# Design review: an antibody Fv against a Pseudomonas PAS domain-containing protein

The target is a PAS domain-containing protein from Pseudomonas: MSTALQLLQQIDAAYQRLHGKGIGADVFDGEESGRLDWLHEQAPFALLAHDASADPRFIYVNAAARQAFGYGEEEFIGLPSRLSADADAQADRDAILASVRERGFAQGYAGTRIRKDGSHFRIERGELWQLDEPKGQAALVWAAA

The starting Fv, numbered sequentially along each chain: VH: EVQLVQSGAEVKKPGASVKVSCKASGYTFTSYYMYWVRQAPGQGLEWIGEIDPSDGSTNFNEKFKSRATLTVDTSTSTAYLELSSLRSEDTAVYYCARIRGSNYWGQGTLVTVSS VL: DIQMTQSPSSLSASVGDRVTITCKASQNVLNMVAWFQQKPGKAPKGLIYSASNLRSGVPSRFSGSGSGTDFTLTISSLQPEDFATYYCQQKFNYPWTFGQGTKVEIK

The two are predicted to dock like this:
């Protein structure tokens, strides 16, 4: 199992502890043994996680995240997660991240994000949750059409 | 061997309610959503809604939300669809299904609504 | 609600023919389209999920393609047991809507 899939397994386990069901349970139709691979390669939503360092950096991204933000995996992993939003969105981002640290989970999040090329796009139907192993936060977001 | 066995055909008058059961066996009942789909005679498929047996949470086609109730009994591994205020256009075969992974469908339950 | 429109409504084909059925979504549904087969008097059976993933136990002559609004189910070499009605379904947003169906008749 790759490092990405090992992290995804932990991210999914944190989600399951909060919700009693795995990520994508309402939309994934394949065999359970294929669900993590589907989340990583084919899920229609962007799935991301960042670490708990002083300037959090992405530690996990799926294919939809790479497509939506326009980064390849090597350049996306380790990127400061604050760079995915412009200065105008940072206060809202900080508020939601603080809420997730306090409450463990947030849902219904929407906002504006920045692609690698500097263009803007909307995210919707966002879910965020706290990770304990590794420490950090995960996000599931849908890029608006 | 996974099986979904539904209750038998029903004949109802307009305004009545019907409750269709779907007994699951051969798998961990609480690990998979249960879907409900209907098909009027000579017509296509229509999604009614779904239920997560682990916590009883549901999602509905808004068309049915005011009249449909989905429940489960985890002790008997049985899902239920109850449809109230029946009309003649509710005449259909009603299916339960576990779609994730391998496909398993109940045999269908014909509900006929006539005066 | 997202509408799914299938073409053709019916077709006749011979054993061995390549059969193509299309499904158009009323809005972008990404890859979130499933395909189902229903034989007369039987419950439906899922064939494809997420536009192109063949479900376990489905013969390899079935394939799916497409993204966005345009999706295709292909049967590469039609067999006698493929006489059925085929439905697409979107699972992008509630309610999970089906297409109206395509009836495939064997000549």
């Amino acid at each position: 199992m790759s490092t990405a899939l090992q992290l995804l397994q932990q991210i999914d386990a944190a989600y399951q502890r909060l919700h009693g069901k795995g990520i994508g349970a309402d939309v994934f139709d394949g065999e359970e043994s294929g669900r993590l691979d589907w989340l990583h390669e084919q899920a229609p939503f962007a799935l991301l996680a960042h670490d708990a360092s002083a300037d959090p950096r992405f530690i996990y991204v799926n294919a939809a995240a790479r497509q939506a933000f326009g980064y390849g995996e090597e350049e996306f992993i380790g990127l400061p997660s604050r760079l995915s939003a412009d200065a105008d969105a940072q206060a809202d981002r900080d508020a939601i991240l603080a809420s997730v640290r306090e409450r463990g989970f947030a849902q219904g999040y929407a906002g504006t994000r920045i692609r690698k090329d500097g263009s803007h796009f909307r995210i919707e139907r966002g879910e965020l949750w706290q990770l304990d192993e590794p420490k950090g936060q995960a996000a599931l977001v849908w890029a608006a059409a | 061997e996974v099986q979904l066995v539904q209750s038998g055909a029903e004949v109802k008058k307009p305004g009545a309610s019907v409750k269709v059961s779907c007994k699951a066996s051969g798998y961990t009942f609480t690990s998979y959503y249960m879907y409900w789909v209907r098909q009027a005679p000579g017509q296509g498929l229509e999604w009614i809604g779904e239920i997560d047996p682990s916590d009883g949470s549901t999602n509905f086609n808004e068309k049915f939300k005011s009249r449909a109730t989905l429940t489960v009994d985890t002790s008997t591994s049985t899902a239920y669809l109850e449809l109230s205020s029946l009309r003649s256009e509710d005449t259909a075969v009603y299916y339960c299904a576990r779609i994730r992974g391998s496909n398993y469908w109940g045999q269908g339950t014909l509900v006929t609504v006539s005066s | 609600d997202i509408q799914m429109t299938q073409s053709p409504s019916s077709l006749s084909a011979s054993v061995g023919d390549r059969v193509t059925i299309t499904c158009k979504a009323s809005q972008n549904v990404l890859n979130m389209v499933a395909w189902f087969q229903q034989k007369p008097g039987k419950a439906p059976k899922g064939l494809i999920y997420s536009a192109s993933n063949l479900r376990s136990g489905v013969p390899s002559r079935f394939s799916g393609s497409g993204s966005g609004t345009d999706f295709t189910l292909t049967i590469s070499s039609l067999q006698p047991e493929d006489f059925a009605t085929y439905y697409c379904q979107q699972k992008f947003n509630y309610p999970w809507t089906f297409g109206q169906g395509t009836k495939v008749e064997i000549k």

All structures and binding outcomes here are computed predictions, with no affinity measurements behind them.

## The target's D29–G30 loop and W38

Round 1 tries heavy-chain G101I, at a CDR-H3 glycine whose backbone hydrogen-bonds to the backbone of target D29 and G30. Binding drops sharply in the model, and the variant has no reliable placement on the target. Two backbones this close probably leave no room for a branched side chain.

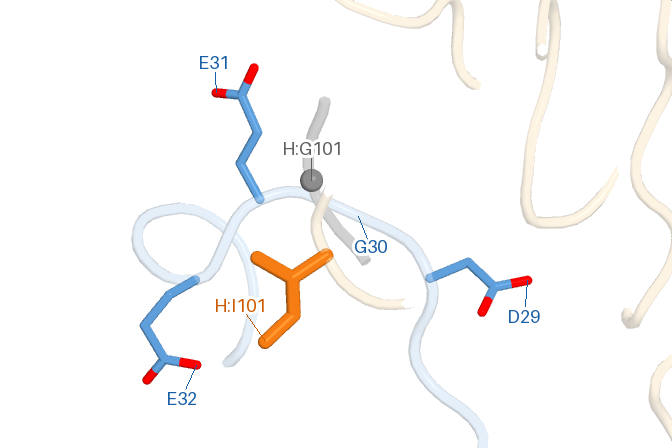
Heavy-chain G101I beside target D29, G30, E31 and E32, with the old side chain gray, the new one orange and target residues blue. Each close-up shows one of several predicted models, with close polar atoms joined by dashes; a bond that most other predictions lack is treated as absent in the text.

Round 2 puts a much smaller residue at the same backbone contact, with heavy-chain G101S. The binding outlook is strongly negative, and again no dependable complex is predicted. Since even serine is poorly tolerated, the position may need glycine's backbone flexibility as well as its small size.

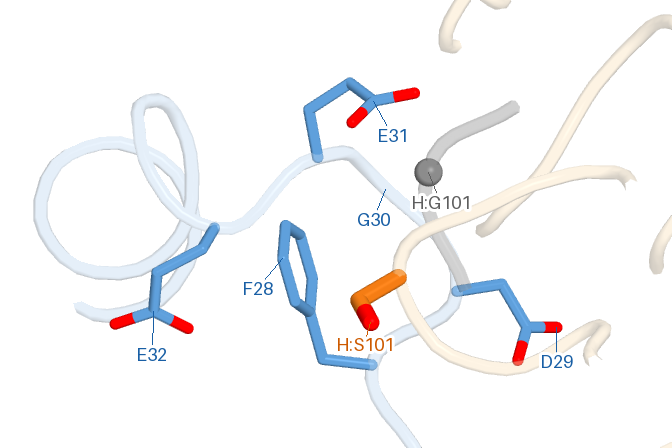
Heavy-chain G101S with target residues F28 through E32.

Round 3 is light-chain S50N, replacing a CDR-L2 serine that hydrogen-bonds to target W38. With asparagine introduced, predicted affinity falls steeply, and the binding mode becomes uncertain. Asparagine can also form hydrogen bonds, so the likely trouble is its greater size and different geometry against the tryptophan ring.

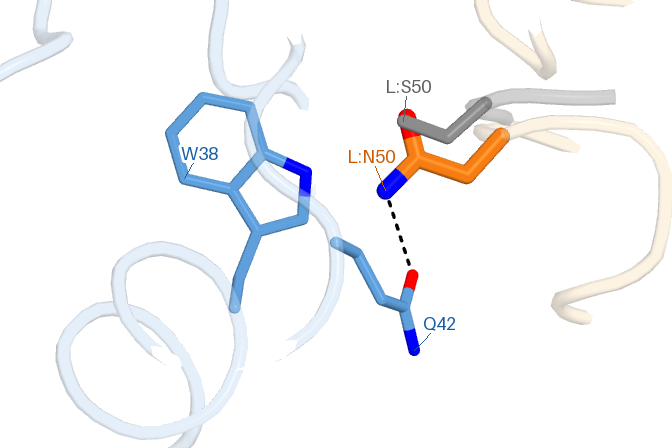
Light-chain S50N near target W38 and Q42.

Round 4 makes heavy-chain R100G. The arginine lies against target F28 and D29 and forms a salt bridge with E32, but also sits near the positive R35. The computed verdict is inconsequential. Glycine only grazes target F28, D29 and G30, and the contacts around target K21 rearrange. Heavy-chain T30 and S54 gain hydrogen bonds to it, Y33 trades its hydrogen bond for packing, and D55 loses its salt bridge. Relief from the repulsion with R35 may offset what the arginine provided.

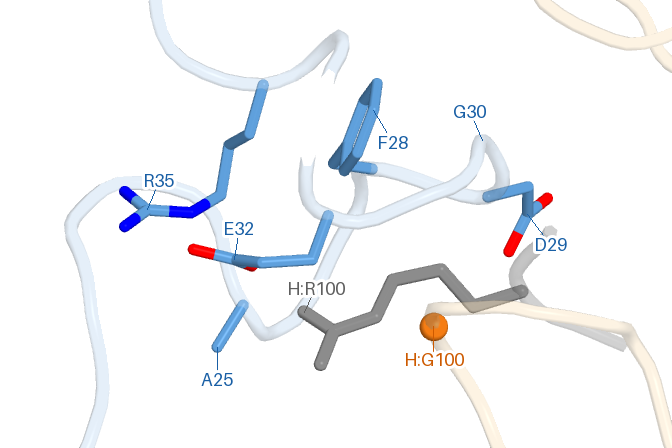
Heavy-chain R100G among target A25, F28, D29, G30, E32 and R35.

## Charged contacts at target K21 and D29

Round 5 tests heavy-chain D55Y, at a CDR-H2 aspartate that pairs with target K21. The binder ends up binding far worse in the prediction, with no trustworthy pose. Round 4 loses the same salt bridge at no evident cost, so the bulk of tyrosine is a more plausible cause than the missing charge alone.

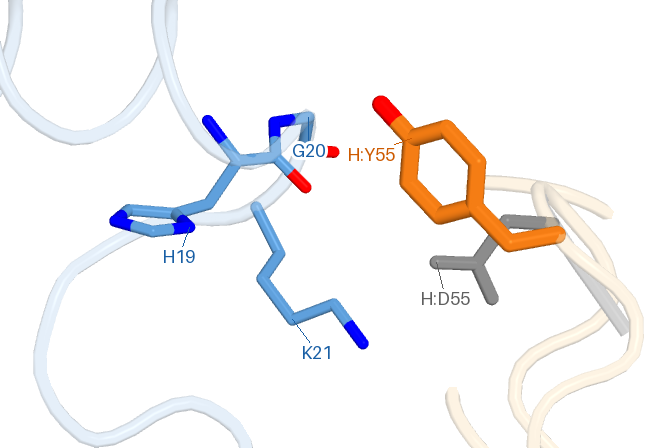
Heavy-chain D55Y, laid onto the parent's pose, near target H19, G20 and K21.

Round 6 is light-chain R55K. This CDR-L2 arginine makes both a salt bridge with target D29 and a hydrogen bond to its backbone. For this variant, predicted binding improves. Lysine keeps the backbone bond without the salt bridge, and heavy-chain Y35 gains a hydrogen bond to the backbone of target D26. The slimmer side chain may let the target loop settle better between the chains, while light-chain K91 is available to balance D29's charge. This design becomes the parent.

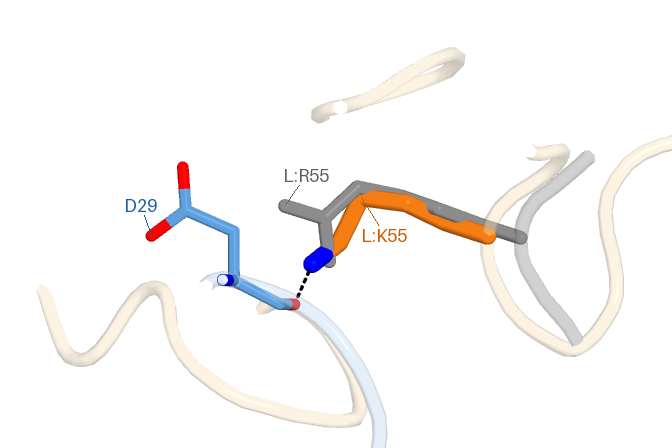
Light-chain R55K beside target D29.

Round 7 combines heavy-chain Y35P with light-chain L30M+K55E+Y94E. In the parent, Y35 and Y94 hydrogen-bond to target D26, K55 bonds to the backbone of D29, and L30 rests on P44. Modelled binding drops severely, leaving no credible complex to inspect. No single change can be blamed, though two glutamates facing target aspartates should be repulsive, and proline could disturb the heavy-chain strand.

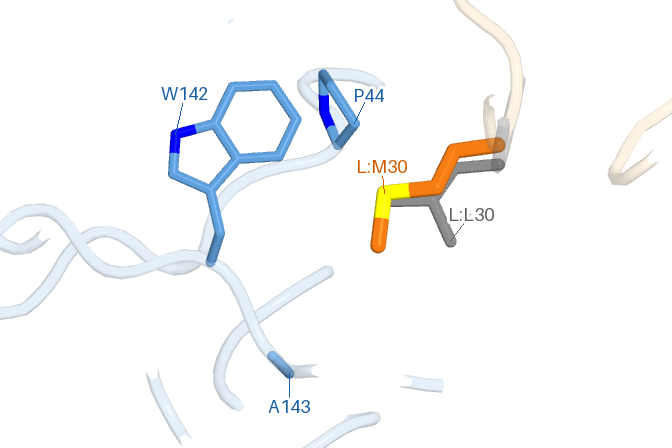
Light-chain L30M, one of this round's changes, near target P44, W142 and A143.

## Around target E31, P44 and W142

Round 8 makes heavy-chain S102R, where the serine hydrogen-bonds to target E31 through both side chain and backbone. The binding outlook is likely neutral. Despite its opposite charge, arginine only brushes E31, and light-chain S56 picks up a hydrogen bond to that glutamate instead. One contact seems to stand in for another, and the parent keeps serine.

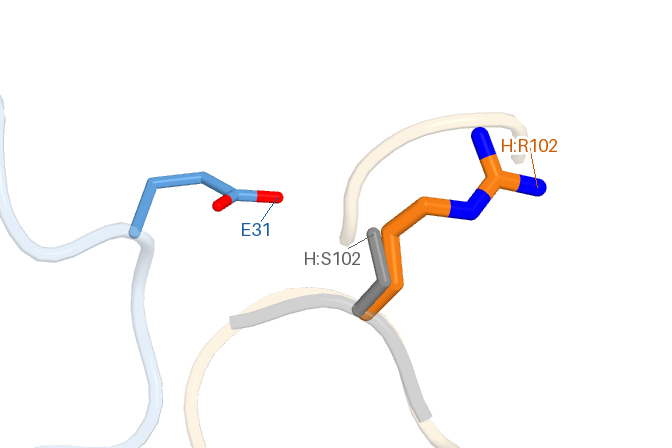
Heavy-chain S102R beside target E31.

Round 9 is light-chain F92L. This CDR-L3 phenylalanine packs against target W142, and its backbone hydrogen-bonds to R125. With leucine introduced, computed affinity holds steady. The W142 contact survives and the R125 bond does not, which suggests that a hydrophobic side chain is enough here, with or without a ring. The change is not kept.

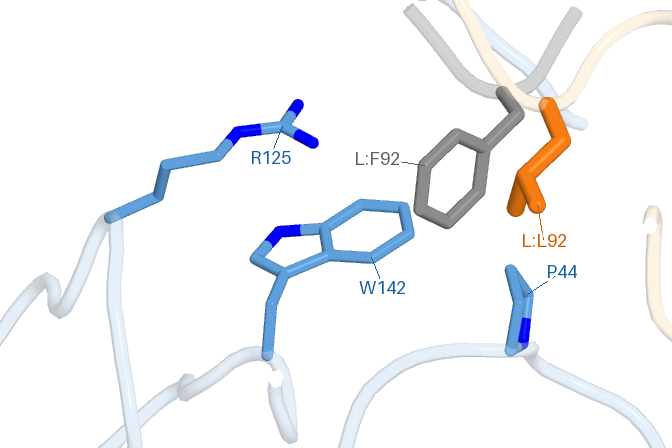
Light-chain F92L with target P44, R125 and W142.

Round 10 joins heavy-chain D55S+I99Q with light-chain L30F+K55R. Beforehand, heavy-chain D55 pairs with target K21 and I99 packs against D29, while light-chain L30 touches P44 and K55 bonds to the D29 backbone. The predicted verdict is detrimental. S55 has no lasting target contact, Q99 bonds to the D26 backbone, and F30 still lies on P44. R55 keeps its backbone bond while packing against D29 and restoring the salt bridge, and light-chain N93 gains a hydrogen bond to target R125. These new contacts do not explain the decline. Undoing round 6 may contribute, but the four changes cannot be separated.

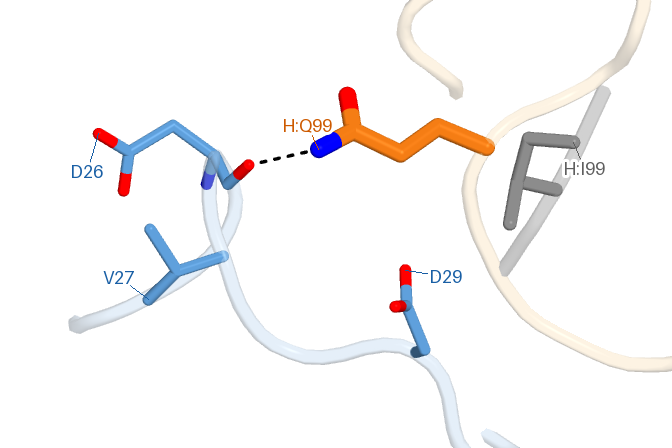
Heavy-chain I99Q, one of this round's changes, near target D26, V27 and D29.

Round 11 tests light-chain L30Q alone, at the CDR-L1 leucine resting on target P44. The binder is predicted to end up binding better. Glutamine preserves the packing and adds a hydrogen bond to the P44 backbone, and light-chain F92 now touches P44 too. The gain may come from that bond or from a closer fit around the proline. Q30 goes into the parent.

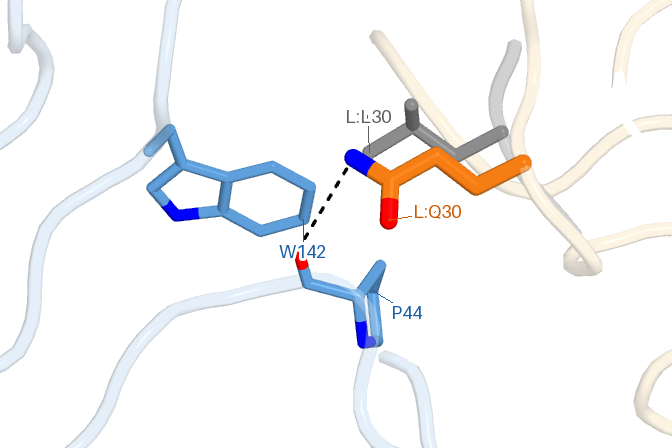
Light-chain L30Q near target P44 and W142.

## Contacts across both chains

Round 12 combines heavy-chain Y35W+G101W with light-chain N53S+F92L. In this parent, Y35 only skims target D26 and D29, and G101 makes its backbone bonds to D29 and G30. N53 hydrogen-bonds to target Q42, while F92 contacts P44, W142 and R125. Predicted binding deteriorates badly, and the variant cannot be placed with confidence. G101W is the leading suspect given rounds 1 and 2, and F92L was neutral in an earlier parent. Y35W and N53S have no separate test.

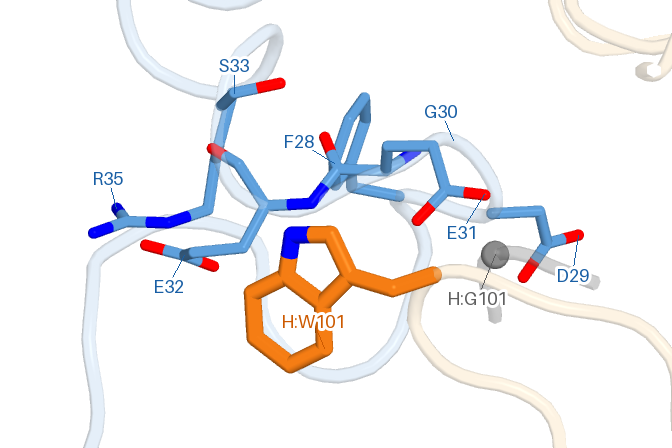
Heavy-chain G101W, laid onto the parent's pose, with target F28 through S33 and R35.

Round 13 brings together heavy-chain D52W+S102R and light-chain Q30Y+S52A. Heavy-chain D52 forms a salt bridge with target K21, and S102 now has only slight contact with E31. Light-chain Q30 packs and hydrogen-bonds at P44, while S52 has no consistent target contact. Binding rises in the model, and all four changes are carried forward.

W52 packs against target K21, R102 bonds to E31 through its backbone, and Y30 covers P44 while bonding to the A143 backbone. A52 stays clear of the target. Heavy-chain R100 gains hydrogen bonds to the backbone of A25 and F28, and light-chain K91 gains one to the backbone of D26. Heavy-chain D55 loses its salt bridge, and light-chain F92 leaves P44. A ring along the lysine's hydrocarbon chain and a better-anchored target loop could both help, but no change can be credited individually.

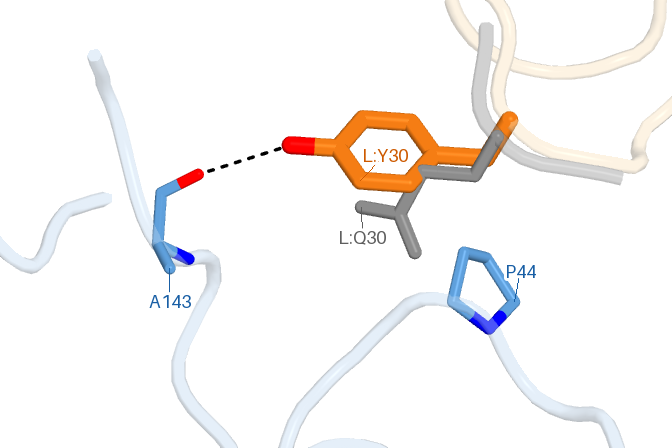
Light-chain Q30Y, one of this round's changes, near target P44 and A143.

## The light chain at target W142 and A143

Round 14 is light-chain F92Y, at a phenylalanine whose remaining contact is with target W142. The predicted outlook for binding is neutral. Tyrosine keeps that packing and regains the backbone hydrogen bond to R125. As with leucine, covering W142 appears to be what matters, and the parent retains phenylalanine.

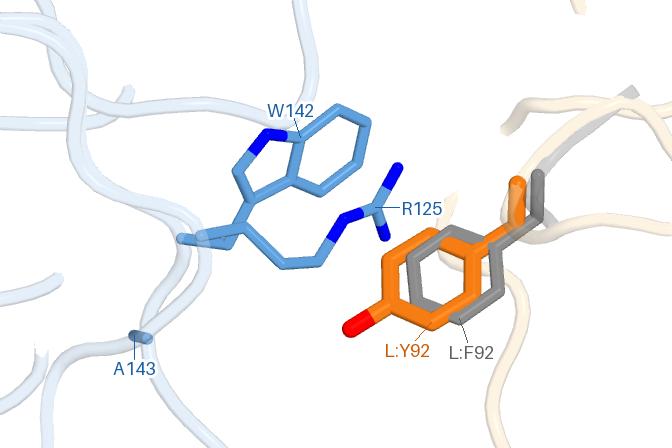
Light-chain F92Y with target R125, W142 and A143.

Round 15 makes light-chain Y30I, replacing the tyrosine that lies on target P44 and bonds to the A143 backbone. With isoleucine introduced, expected affinity holds steady. The P44 packing remains without the hydrogen bond, so that bond seems dispensable, and the tyrosine ring is unlikely to explain round 13 by itself. The parent keeps tyrosine.

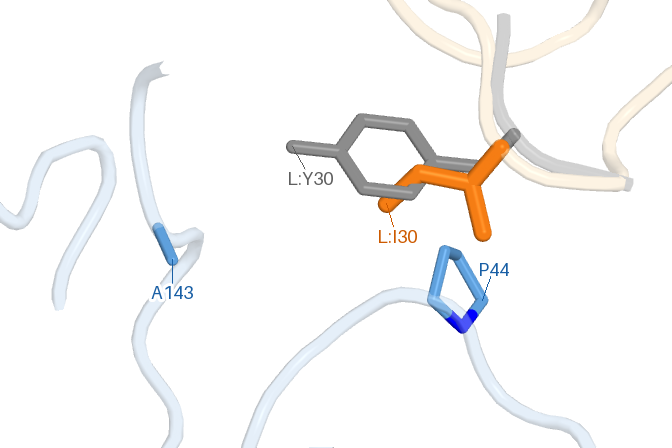
Light-chain Y30I near target P44 and A143.

## The resulting design and what the target favors

The best design is the one from round 13, with heavy-chain D52W+S102R and light-chain L30Y+S52A+R55K relative to the start. It is predicted to bind far better than the starting Fv, through a confidently modelled interface.

Its sequence: VH: EVQLVQSGAEVKKPGASVKVSCKASGYTFTSYYMYWVRQAPGQGLEWIGEIWPSDGSTNFNEKFKSRATLTVDTSTSTAYLELSSLRSEDTAVYYCARIRGRNYWGQGTLVTVSS VL: DIQMTQSPSSLSASVGDRVTITCKASQNVYNMVAWFQQKPGKAPKGLIYSAANLKSGVPSRFSGSGSGTDFTLTISSLQPEDFATYYCQQKFNYPWTFGQGTKVEIK

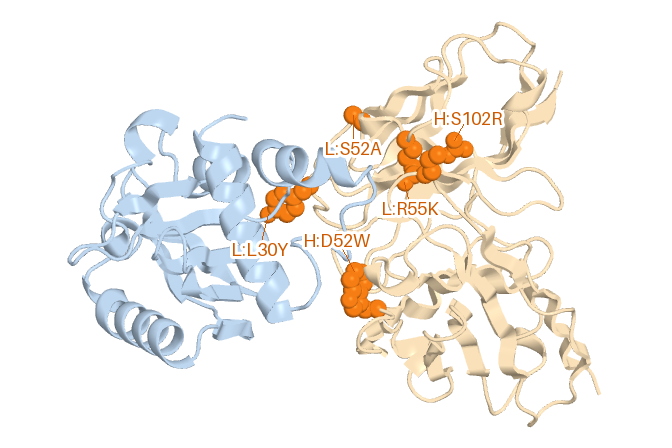
The final complex, with the target pale blue, the binder pale orange and side chains that differ from the start shown as orange spheres.

The predictions favor a binder that holds the target's A25–E31 loop closely, largely through its backbone. That calls for glycine at heavy-chain 101, and for lysine over arginine at light-chain 55. Heavy-chain Y35 and light-chain K91 and Y94 supply hydrogen bonds to D26, and K91 also pairs with D29. Heavy-chain Y33 and I99 and light-chain M32, Y49 and W96 pack around the loop, though none is tested alone. Along the target helix, the small serine at light-chain 50 suits W38, while light-chain N31 and N53 bond to Q42.

The edges allow more choice. Light-chain 30 should cover target P44, with glutamine favored over leucine in one parent and tyrosine matching isoleucine in a later one. Light-chain 92 can meet W142 with phenylalanine, leucine or tyrosine. Target K21 accepts tryptophan packing from heavy-chain 52 in place of salt bridges, at least alongside the other round 13 changes. Heavy-chain 100 tolerates glycine, and 102 takes serine or arginine.

The predictions argue against replacing heavy-chain G101, placing asparagine at light-chain 50, or placing tyrosine at heavy-chain 55. Acidic residues facing target D26 and D29 also look risky, although that evidence comes only from a combined change. An extra salt bridge or hydrogen bond does not by itself assure better predicted binding.